Side-chain swaps in a nanobody against a Coprothermobacter protein

The target, a putative conserved archaeal protein from Coprothermobacter, or possibly one domain of it: MNSLINENSSKKKVVIVISSGDKQVIMPALNMALKSKRDNLYEDVKVQFFGISQKIAAEDPDVQELISELVKAGISPMACRHISDKFEVTVKLDNLGFDNVQIPIEIAKLVNEGYIPMVF

The starting nanobody (VHH), numbered sequentially rather than by an antibody scheme: QVQLVESGGGLVQAGDSLRLSCAASGRLFSKLAMAWFRQAPGKEREFVAAINRNGDTTYYADSVRGRFTISKDNAKNTVNLRMNSLKSEDTAIYYCAAVVRFLDVSDLTPDKMDYWGQGTQVTVSS

Predicted structure:
């Protein structure tokens, strides 16, 4: 219990957007999402893969293991359906627990609902 | 968190049918591939049947193909195993199992499962 702040729990909502093709960027972003969810650091935590990161997620076992941990923690990661189709990874990402969606529409919806985007 | 509870086991005669159910708790059920494993006395736990998270693709061990049917009901958070034409060699403890990361049939091993039920005994007498 944190005795330094006794205010209402008006915590912010975040969406972590992962676009990087660099595993050394992707892994810390996923770990941050996971810790943020497990420790209730935000009111809500969403995760979106958008771009080359979707291909890395479909190919890299270490990234896949962290994604599995996110799903177990209650975060269903999103991926751009169009990009998943172009990389031919749609079925594989679905089987890893992703929701393949229209990311431009989904990010706009989340921002309009008060989610703060953090891009990696 | 997912908790899995099997039911429907019991003693039956060879040739009979039996239906096992697995009830799952938690919000993750629609994200899980589901499987049944079994373990006969003195043997290793072996794969029986699996169904992907959408419920549209099923997998069976050769020893049960054509006799057993797996189904998944996401609305009720249940997985069922209908076992027809039971044989004495089907006698085992049957375990419901679940996994998030399911890419292909090589993932249908006990060490790859994320969640396990406690098991239900099926005994087939001649």
């Amino acid at each position: 219990m944190n005795s330094l702040i006794n205010e209402n729990s008006s915590k912010k909502k975040v969406v972590i957007v992962i676009s990087s093709g660099d595993k050394q960027v992707i892994m810390p972003a996923l770990n941050m999402a996971l810790k943020s969810k497990r420790d209730n650091l935000y009111e809500d935590v969403k995760v979106q893969f958008f771009g080359i990161s979707q291909k890395i997620a479909a190919e890299d076992p270490d990234v896949q293991e962290l994604i599995s941990e996110l799903v177990k923690a209650g975060i269903s990661p999103m991926a751009c359906r169009h990009i998943s189709d172009k990389f031919e990874v749609t079925v594989k990402l679905d089987n890893l627990g992703f929701d393949n969606v229209q990311i431009p529409i989904e990010i706009a919806k989340l921002v309009n609902e008060g989610y703060i985007p953090m891009v990696f | 968190q997912v908790q899995l509870v099997e039911s429907g086991g019991g003693l039956v005669q060879a040739g009979d049918s039996l239906r096992l159910s697995c009830a799952a708790s938690g919000r993750l059920f629609s994200k899980l591939a589901m499987a049944w494993f079994r373990q006969a006395p003195g043997k290793e736990r072996e794969f029986v049947a699996a169904i992907n998270r959408n419920g549209d693709t099923t997998y069976y061990a050769d020893s049960v193909r054509g006799r057993f049917t797996i189904s998944k009901d996401n609305a009720k958070n249940t997985v069922n195993l209908r076992m027809n034409s039971l044989k004495s060699e089907d006698t085992a403890i049957y375990y419901c199992a679940a996994v998030v990361r399911f890419l292909d049939v090589s993932d249908l091993t006990p060490d790859k499962m994320d969640y396990w039920g406690q098991g239900t005994q099926v005994t087939v007498s001649s």

The site spans a helical stretch of the target carrying Gln64, Ser68, Val71 and Lys72, another carrying Lys92, Asp94 and Leu96, and nearby loop and strand residues. The nanobody reaches it with all three binding loops, CDR1, CDR2 and CDR3. Every structure and change in binding described here comes from a computer model rather than a measurement. Each variant is built on and compared with the best design so far, the incumbent.

1. The nanobody swaps p.Leu28Thr in CDR1 and p.Leu103Phe and p.Tyr115Phe in CDR3 are computed to be strongly unfavorable. In the starting design, Leu28 rests against target Val71 and Lys72, Leu103 lies against target Lys92 and Leu96, and Tyr115 grazes Lys72. Threonine offers less nonpolar surface than leucine, but the model cannot place this variant reliably, so no swap can be singled out.

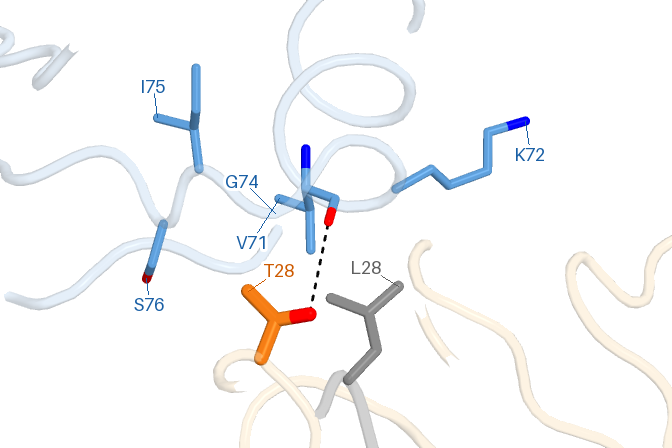
The p.Leu28Thr swap near target Val71, Lys72 and Ser76, with the old side chain gray, the new one orange and target residues blue. Throughout, dashed lines are the polar contacts of just the one model drawn; the discussion ignores those that don't recur across predictions.

2. With p.Val99Lys, p.Arg101Val and p.Met113Phe, all in CDR3, computed binding goes down sharply. Arg101 hydrogen-bonds to target Gln64 and leans on Leu96, a combination that short, nonpolar valine cannot supply. No dependable pose emerges, however, and the swaps at Val99 and Met113, which have no lasting target contact, could also disturb the loop.

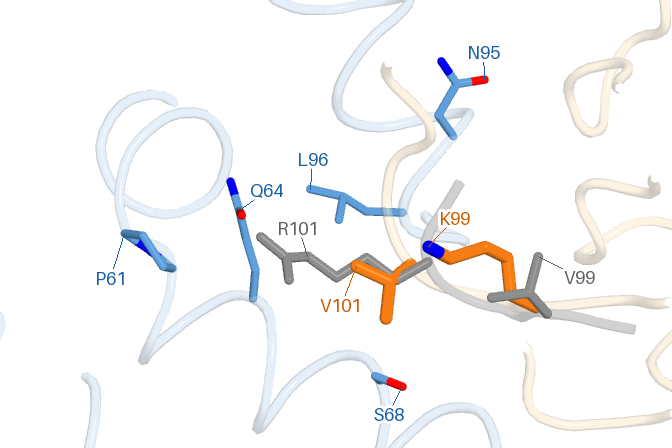
The p.Arg101Val and p.Val99Lys swaps, with target Gln64, Ser68 and Leu96.

3. Combining p.Arg53Pro in CDR2 with p.Arg101Lys in CDR3 ranks better, and this variant becomes the incumbent. Pro53 gives up arginine's salt bridge and backbone hydrogen bond to target Asp94 and sits against Asn95. Lys101 stays against target Gln64, trading its hydrogen bond and the Leu96 contact for a salt bridge to Glu65. Nanobody Lys31 loses its bond to target Ser76 but settles against Gly97, while Leu103 reaches Gln64. The new contacts may outweigh the losses, though neither swap is tested alone.

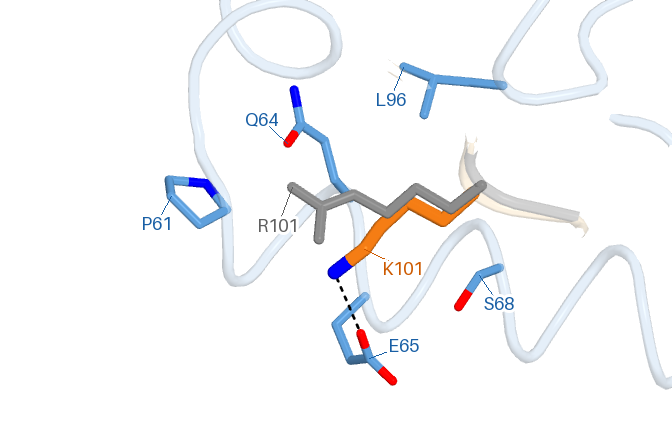
The p.Arg101Lys swap among target Gln64, Glu65 and Leu96.

4. A variant carrying p.Phe102Leu, p.Leu103Phe and p.Val105Glu in CDR3 underperforms in silico. The incumbent sets Phe102 against target Asn95 and Leu103 against Gln64, Lys92 and Leu96, while Val105 makes no consistent contact. The swaps move an aromatic ring one place along the loop and add a negative charge, but the resulting pose is too uncertain to explain the loss.

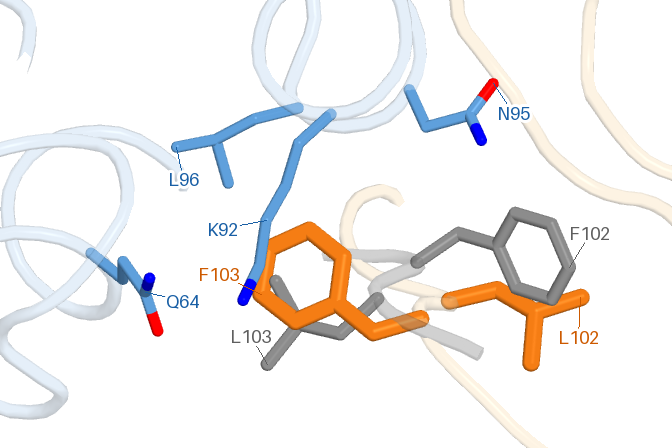
The p.Leu103Phe and p.Phe102Leu swaps beside target Gln64, Lys92, Asn95 and Leu96.

5. Together, p.Asn54Arg in CDR2 and p.Val105Glu in CDR3 are predicted to boost binding, and both are carried forward. Asn54 only brushes target Asp94, whereas the longer, positively charged Arg54 forms a salt bridge with it. Glu105, like the valine before it, makes no stable contact, and Lys101 slips away from target Gln64. Restoring a charge partner for Asp94 is the likeliest explanation, although an indirect effect of Glu105 remains possible.

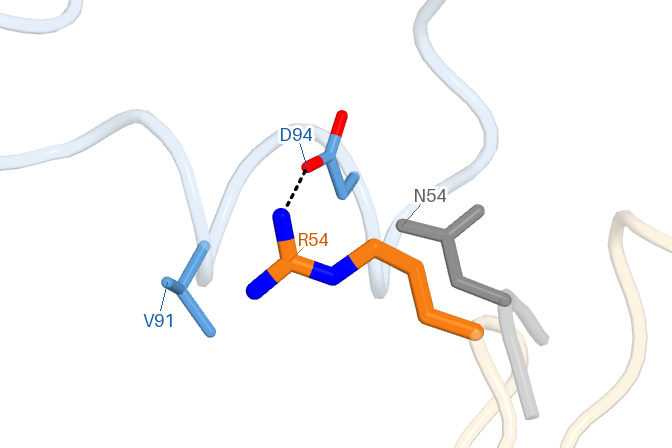
The p.Asn54Arg swap with target Val91 and Asp94.

6. Introducing p.Thr57Ser in CDR2 with p.Phe102Leu and p.Leu103Phe in CDR3 ranks far worse. Thr57 has no persistent contact, while Phe102 meets target Asn95 and Leu103 meets Gln64 and Leu96. The variant cannot be positioned with confidence. As in variant 4, the relocated ring accompanies a loss in a design with Pro53, each time alongside another swap.

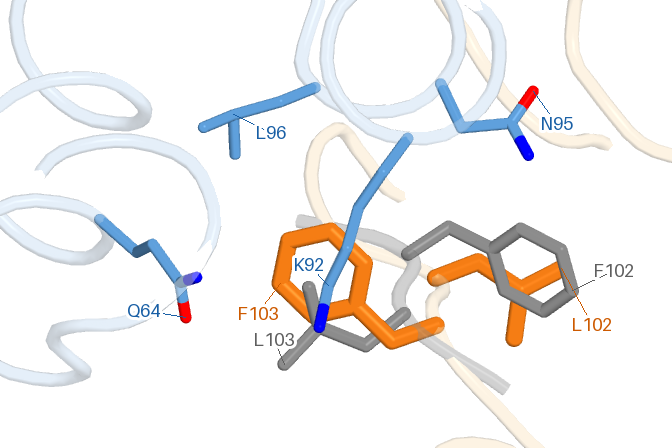
The p.Leu103Phe and p.Phe102Leu swaps, with target Gln64, Lys92, Asn95 and Leu96.

7. The swaps p.Asn52Thr in CDR2 and p.Val100Phe and p.Asp114Tyr in CDR3 are predicted to diminish binding greatly. Asn52 lightly touches target Asn95, Val100 fits against Ser68, Val71 and Lys72, and Asp114 forms a salt bridge with Lys72. Phenylalanine may be too bulky for that helix face, and neutral tyrosine cannot replace the charge pair. Without a trustworthy pose, both ideas remain inferences.

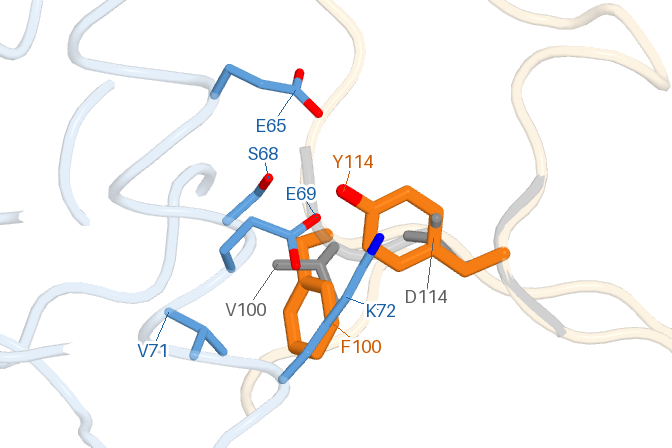
The p.Val100Phe and p.Asp114Tyr swaps laid onto the incumbent's pose, near target Ser68, Val71 and Lys72.

8. Reverting CDR2 with p.Pro53Arg and p.Arg54Asn is computed to be unfavorable. Arg53 leaves proline's spot against target Asn95, regains its salt bridge and backbone hydrogen bond to Asp94, and touches Gly97. Asn54 offers Asp94 a hydrogen bond in place of a salt bridge. Nanobody Lys31 recovers target Ser76, but Phe102 loses Asn95 and Leu103 loses Gln64. The loss of Arg54 or the looser CDR3 fit may cost more than Arg53 returns.

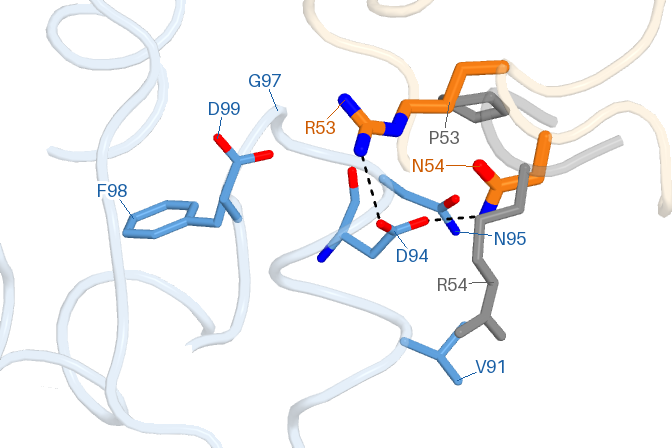
The p.Pro53Arg and p.Arg54Asn swaps around target Asp94, Asn95 and Gly97.

9. With p.Pro53Arg in CDR2 and p.Phe102Leu and p.Leu103Phe in CDR3, the variant outperforms the incumbent in silico by a wide margin and replaces it. Arg53 joins Arg54 in pairing with target Asp94 and hydrogen-bonds to the backbones of Asp94 and Phe98. Where Phe102 simply lay against target Asn95, Leu102 forms a backbone-to-backbone hydrogen bond with it. Phe103 keeps leucine's contacts with Gln64 and Leu96 and extends to Lys92 and Asn95, as suits a broad ring. Nanobody Lys31 regains Ser76, and Lys101 trades Glu65 for a hydrogen bond to Gln64, while Leu28 loses Val71 and Val100 loses Lys72. Since the same CDR3 pair fares poorly in variants 4 and 6, it may need the CDR2 arginines to anchor it.

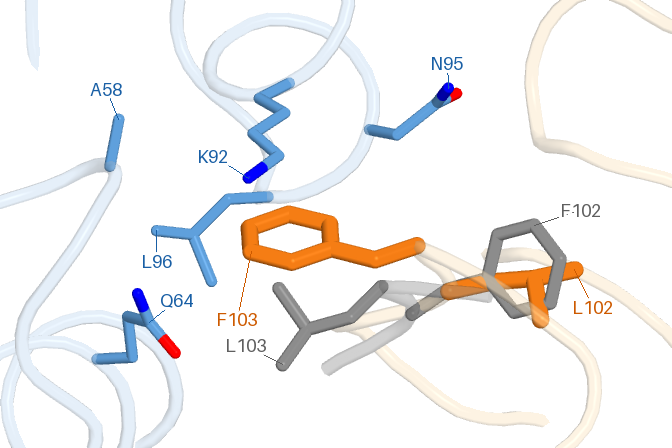
The p.Leu103Phe and p.Phe102Leu swaps with target Ala58, Gln64, Lys92, Asn95 and Leu96.

10. Computed binding goes down steeply with p.Arg53Glu in CDR2 and p.Asp114Glu in CDR3. Glutamate at 53 replaces a partner of target Asp94 with a like charge that cannot donate arginine's hydrogen bonds. Glutamate at 114 keeps the charge that pairs with target Lys72 but lengthens the side chain. Repulsion is the more obvious suspect, though no reliable pose supports it.

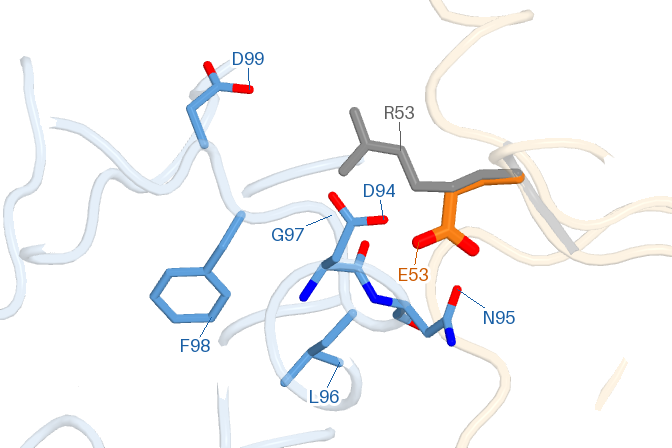
The p.Arg53Glu swap laid onto the incumbent's pose, near target Asp94, Phe98 and Asp99.

11. The pair p.Lys31Ile in CDR1 and p.Lys101His in CDR3 ranks much worse. Lys31 lies against target Val71, hydrogen-bonds to Ser76 and the Gly97 backbone, and forms a salt bridge with Asp99. Isoleucine can make none of those polar links. Histidine may also be too short to serve target Gln64 and Leu96 as Lys101 does. The pose is unresolved, and the swaps cannot be separated.

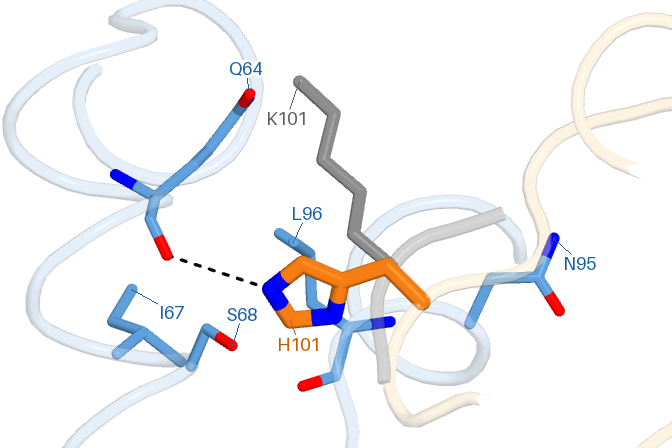
The p.Lys101His swap near target Gln64, Ser68 and Leu96.

12. Making p.Arg53Ser in CDR2 and p.Val100Met in CDR3 is computed to be highly unfavorable. Serine lacks the reach and charge that tie Arg53 to target Asp94 and Phe98. Methionine is longer and more flexible than the valine seated against target Ser68 and Val71. Either could contribute, as the model finds no convincing placement.

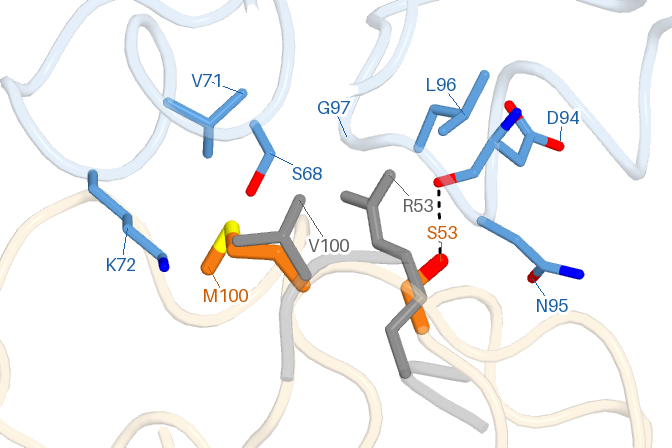
The p.Val100Met and p.Arg53Ser swaps with target Ser68, Val71 and Asp94.

13. At the same positions, p.Arg53Tyr and p.Val100Leu underperform badly in silico, again with an uncertain pose. Tyrosine is large but cannot form a salt bridge with target Asp94, and leucine adds bulk against Ser68 and Val71. Every larger residue tried at 100 accompanies a steep loss, which suggests limited room, although each arrives with a lost salt-bridge partner elsewhere.

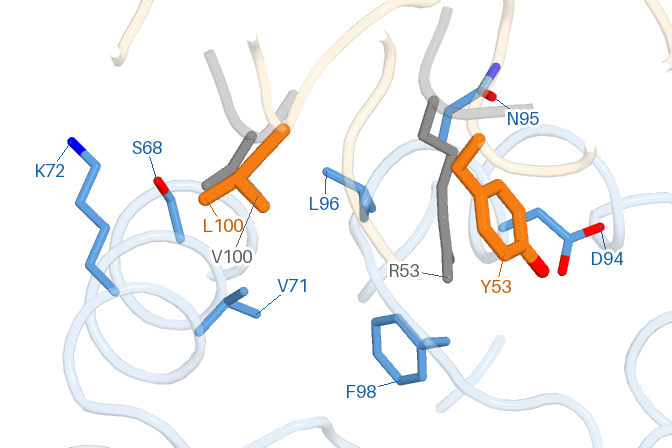
The p.Arg53Tyr and p.Val100Leu swaps with target Ser68, Val71, Asp94 and Phe98.

14. The swaps p.Leu28Pro in CDR1 and p.Asn52Gln in CDR2 are predicted to diminish binding substantially. Leu28 rests on target Lys72, whereas Pro28 only skims Val71. Asn52 hydrogen-bonds to target Asn95, while the longer Gln52 merely lies against it. Nanobody Lys31 also loses Ser76, and Lys101 loses Gln64, suggesting that the disturbance spreads beyond the swapped residues.

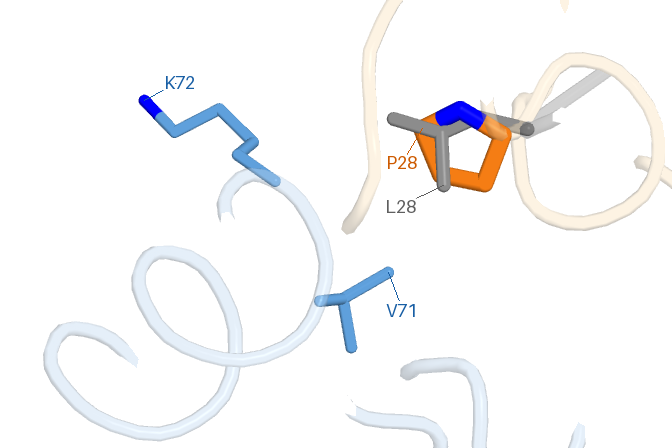
The p.Leu28Pro swap beside target Val71 and Lys72.

15. With p.Lys101Val and p.Leu102His in CDR3, computed binding goes down markedly. As in variant 2, valine at 101 removes a long hydrogen-bond donor that reaches target Gln64 and Leu96. Leu102 bonds to target Asn95 through its backbone, which histidine could do in principle. No credible pose shows whether that bond survives.

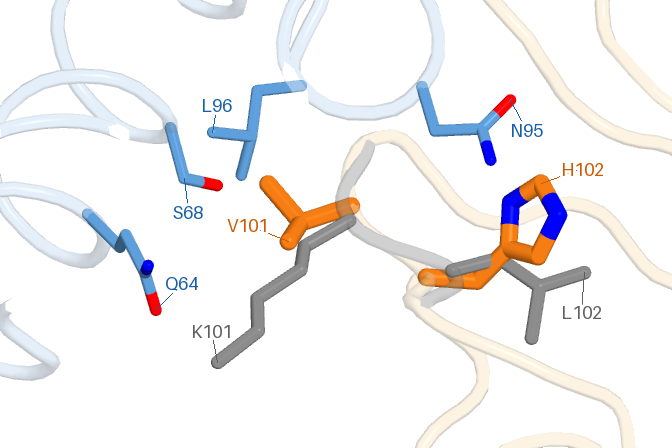
The p.Lys101Val and p.Leu102His swaps near target Gln64, Asn95 and Leu96.

The best design overall is variant 9, which ranks far better than the start and has a confidently predicted interface. It carries p.Asn54Arg, p.Arg101Lys, p.Phe102Leu, p.Leu103Phe and p.Val105Glu, with position 53 back at its original arginine.

Its sequence: QVQLVESGGGLVQAGDSLRLSCAASGRLFSKLAMAWFRQAPGKEREFVAAINRRGDTTYYADSVRGRFTISKDNAKNTVNLRMNSLKSEDTAIYYCAAVVKLFDESDLTPDKMDYWGQGTQVTVSS

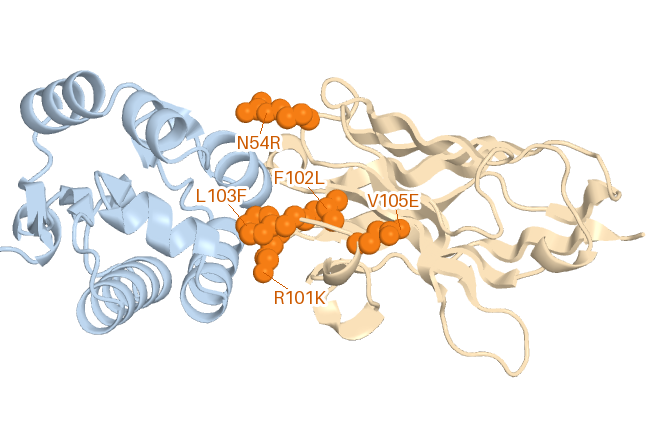
The whole final complex, with the target pale blue, the nanobody pale orange and side chains that differ from the start as orange spheres.

The predictions favor positive charge facing the target's acidic residues: nanobody Arg53 and Arg54 at Asp94, and Lys31 at Asp99. In CDR3 they favor compact Val100 against target Ser68 and Val71, and a long donor such as Lys101 at Gln64. Leu102 bonding to the Asn95 backbone and Phe103 covering Gln64, Lys92, Asn95 and Leu96 are favored in the company of both CDR2 arginines. Nanobody Asn52 supplies a short polar partner for Asn95, while Leu28, Tyr115 and negatively charged Asp114 surround target Lys72.

The predictions argue against an acid at 53, extra bulk at 100, valine or histidine at 101, proline or threonine at 28, and removing the charge at 31 or 114. Because every variant combines swaps, these preferences are inferred from combinations and may shift with the surrounding residues.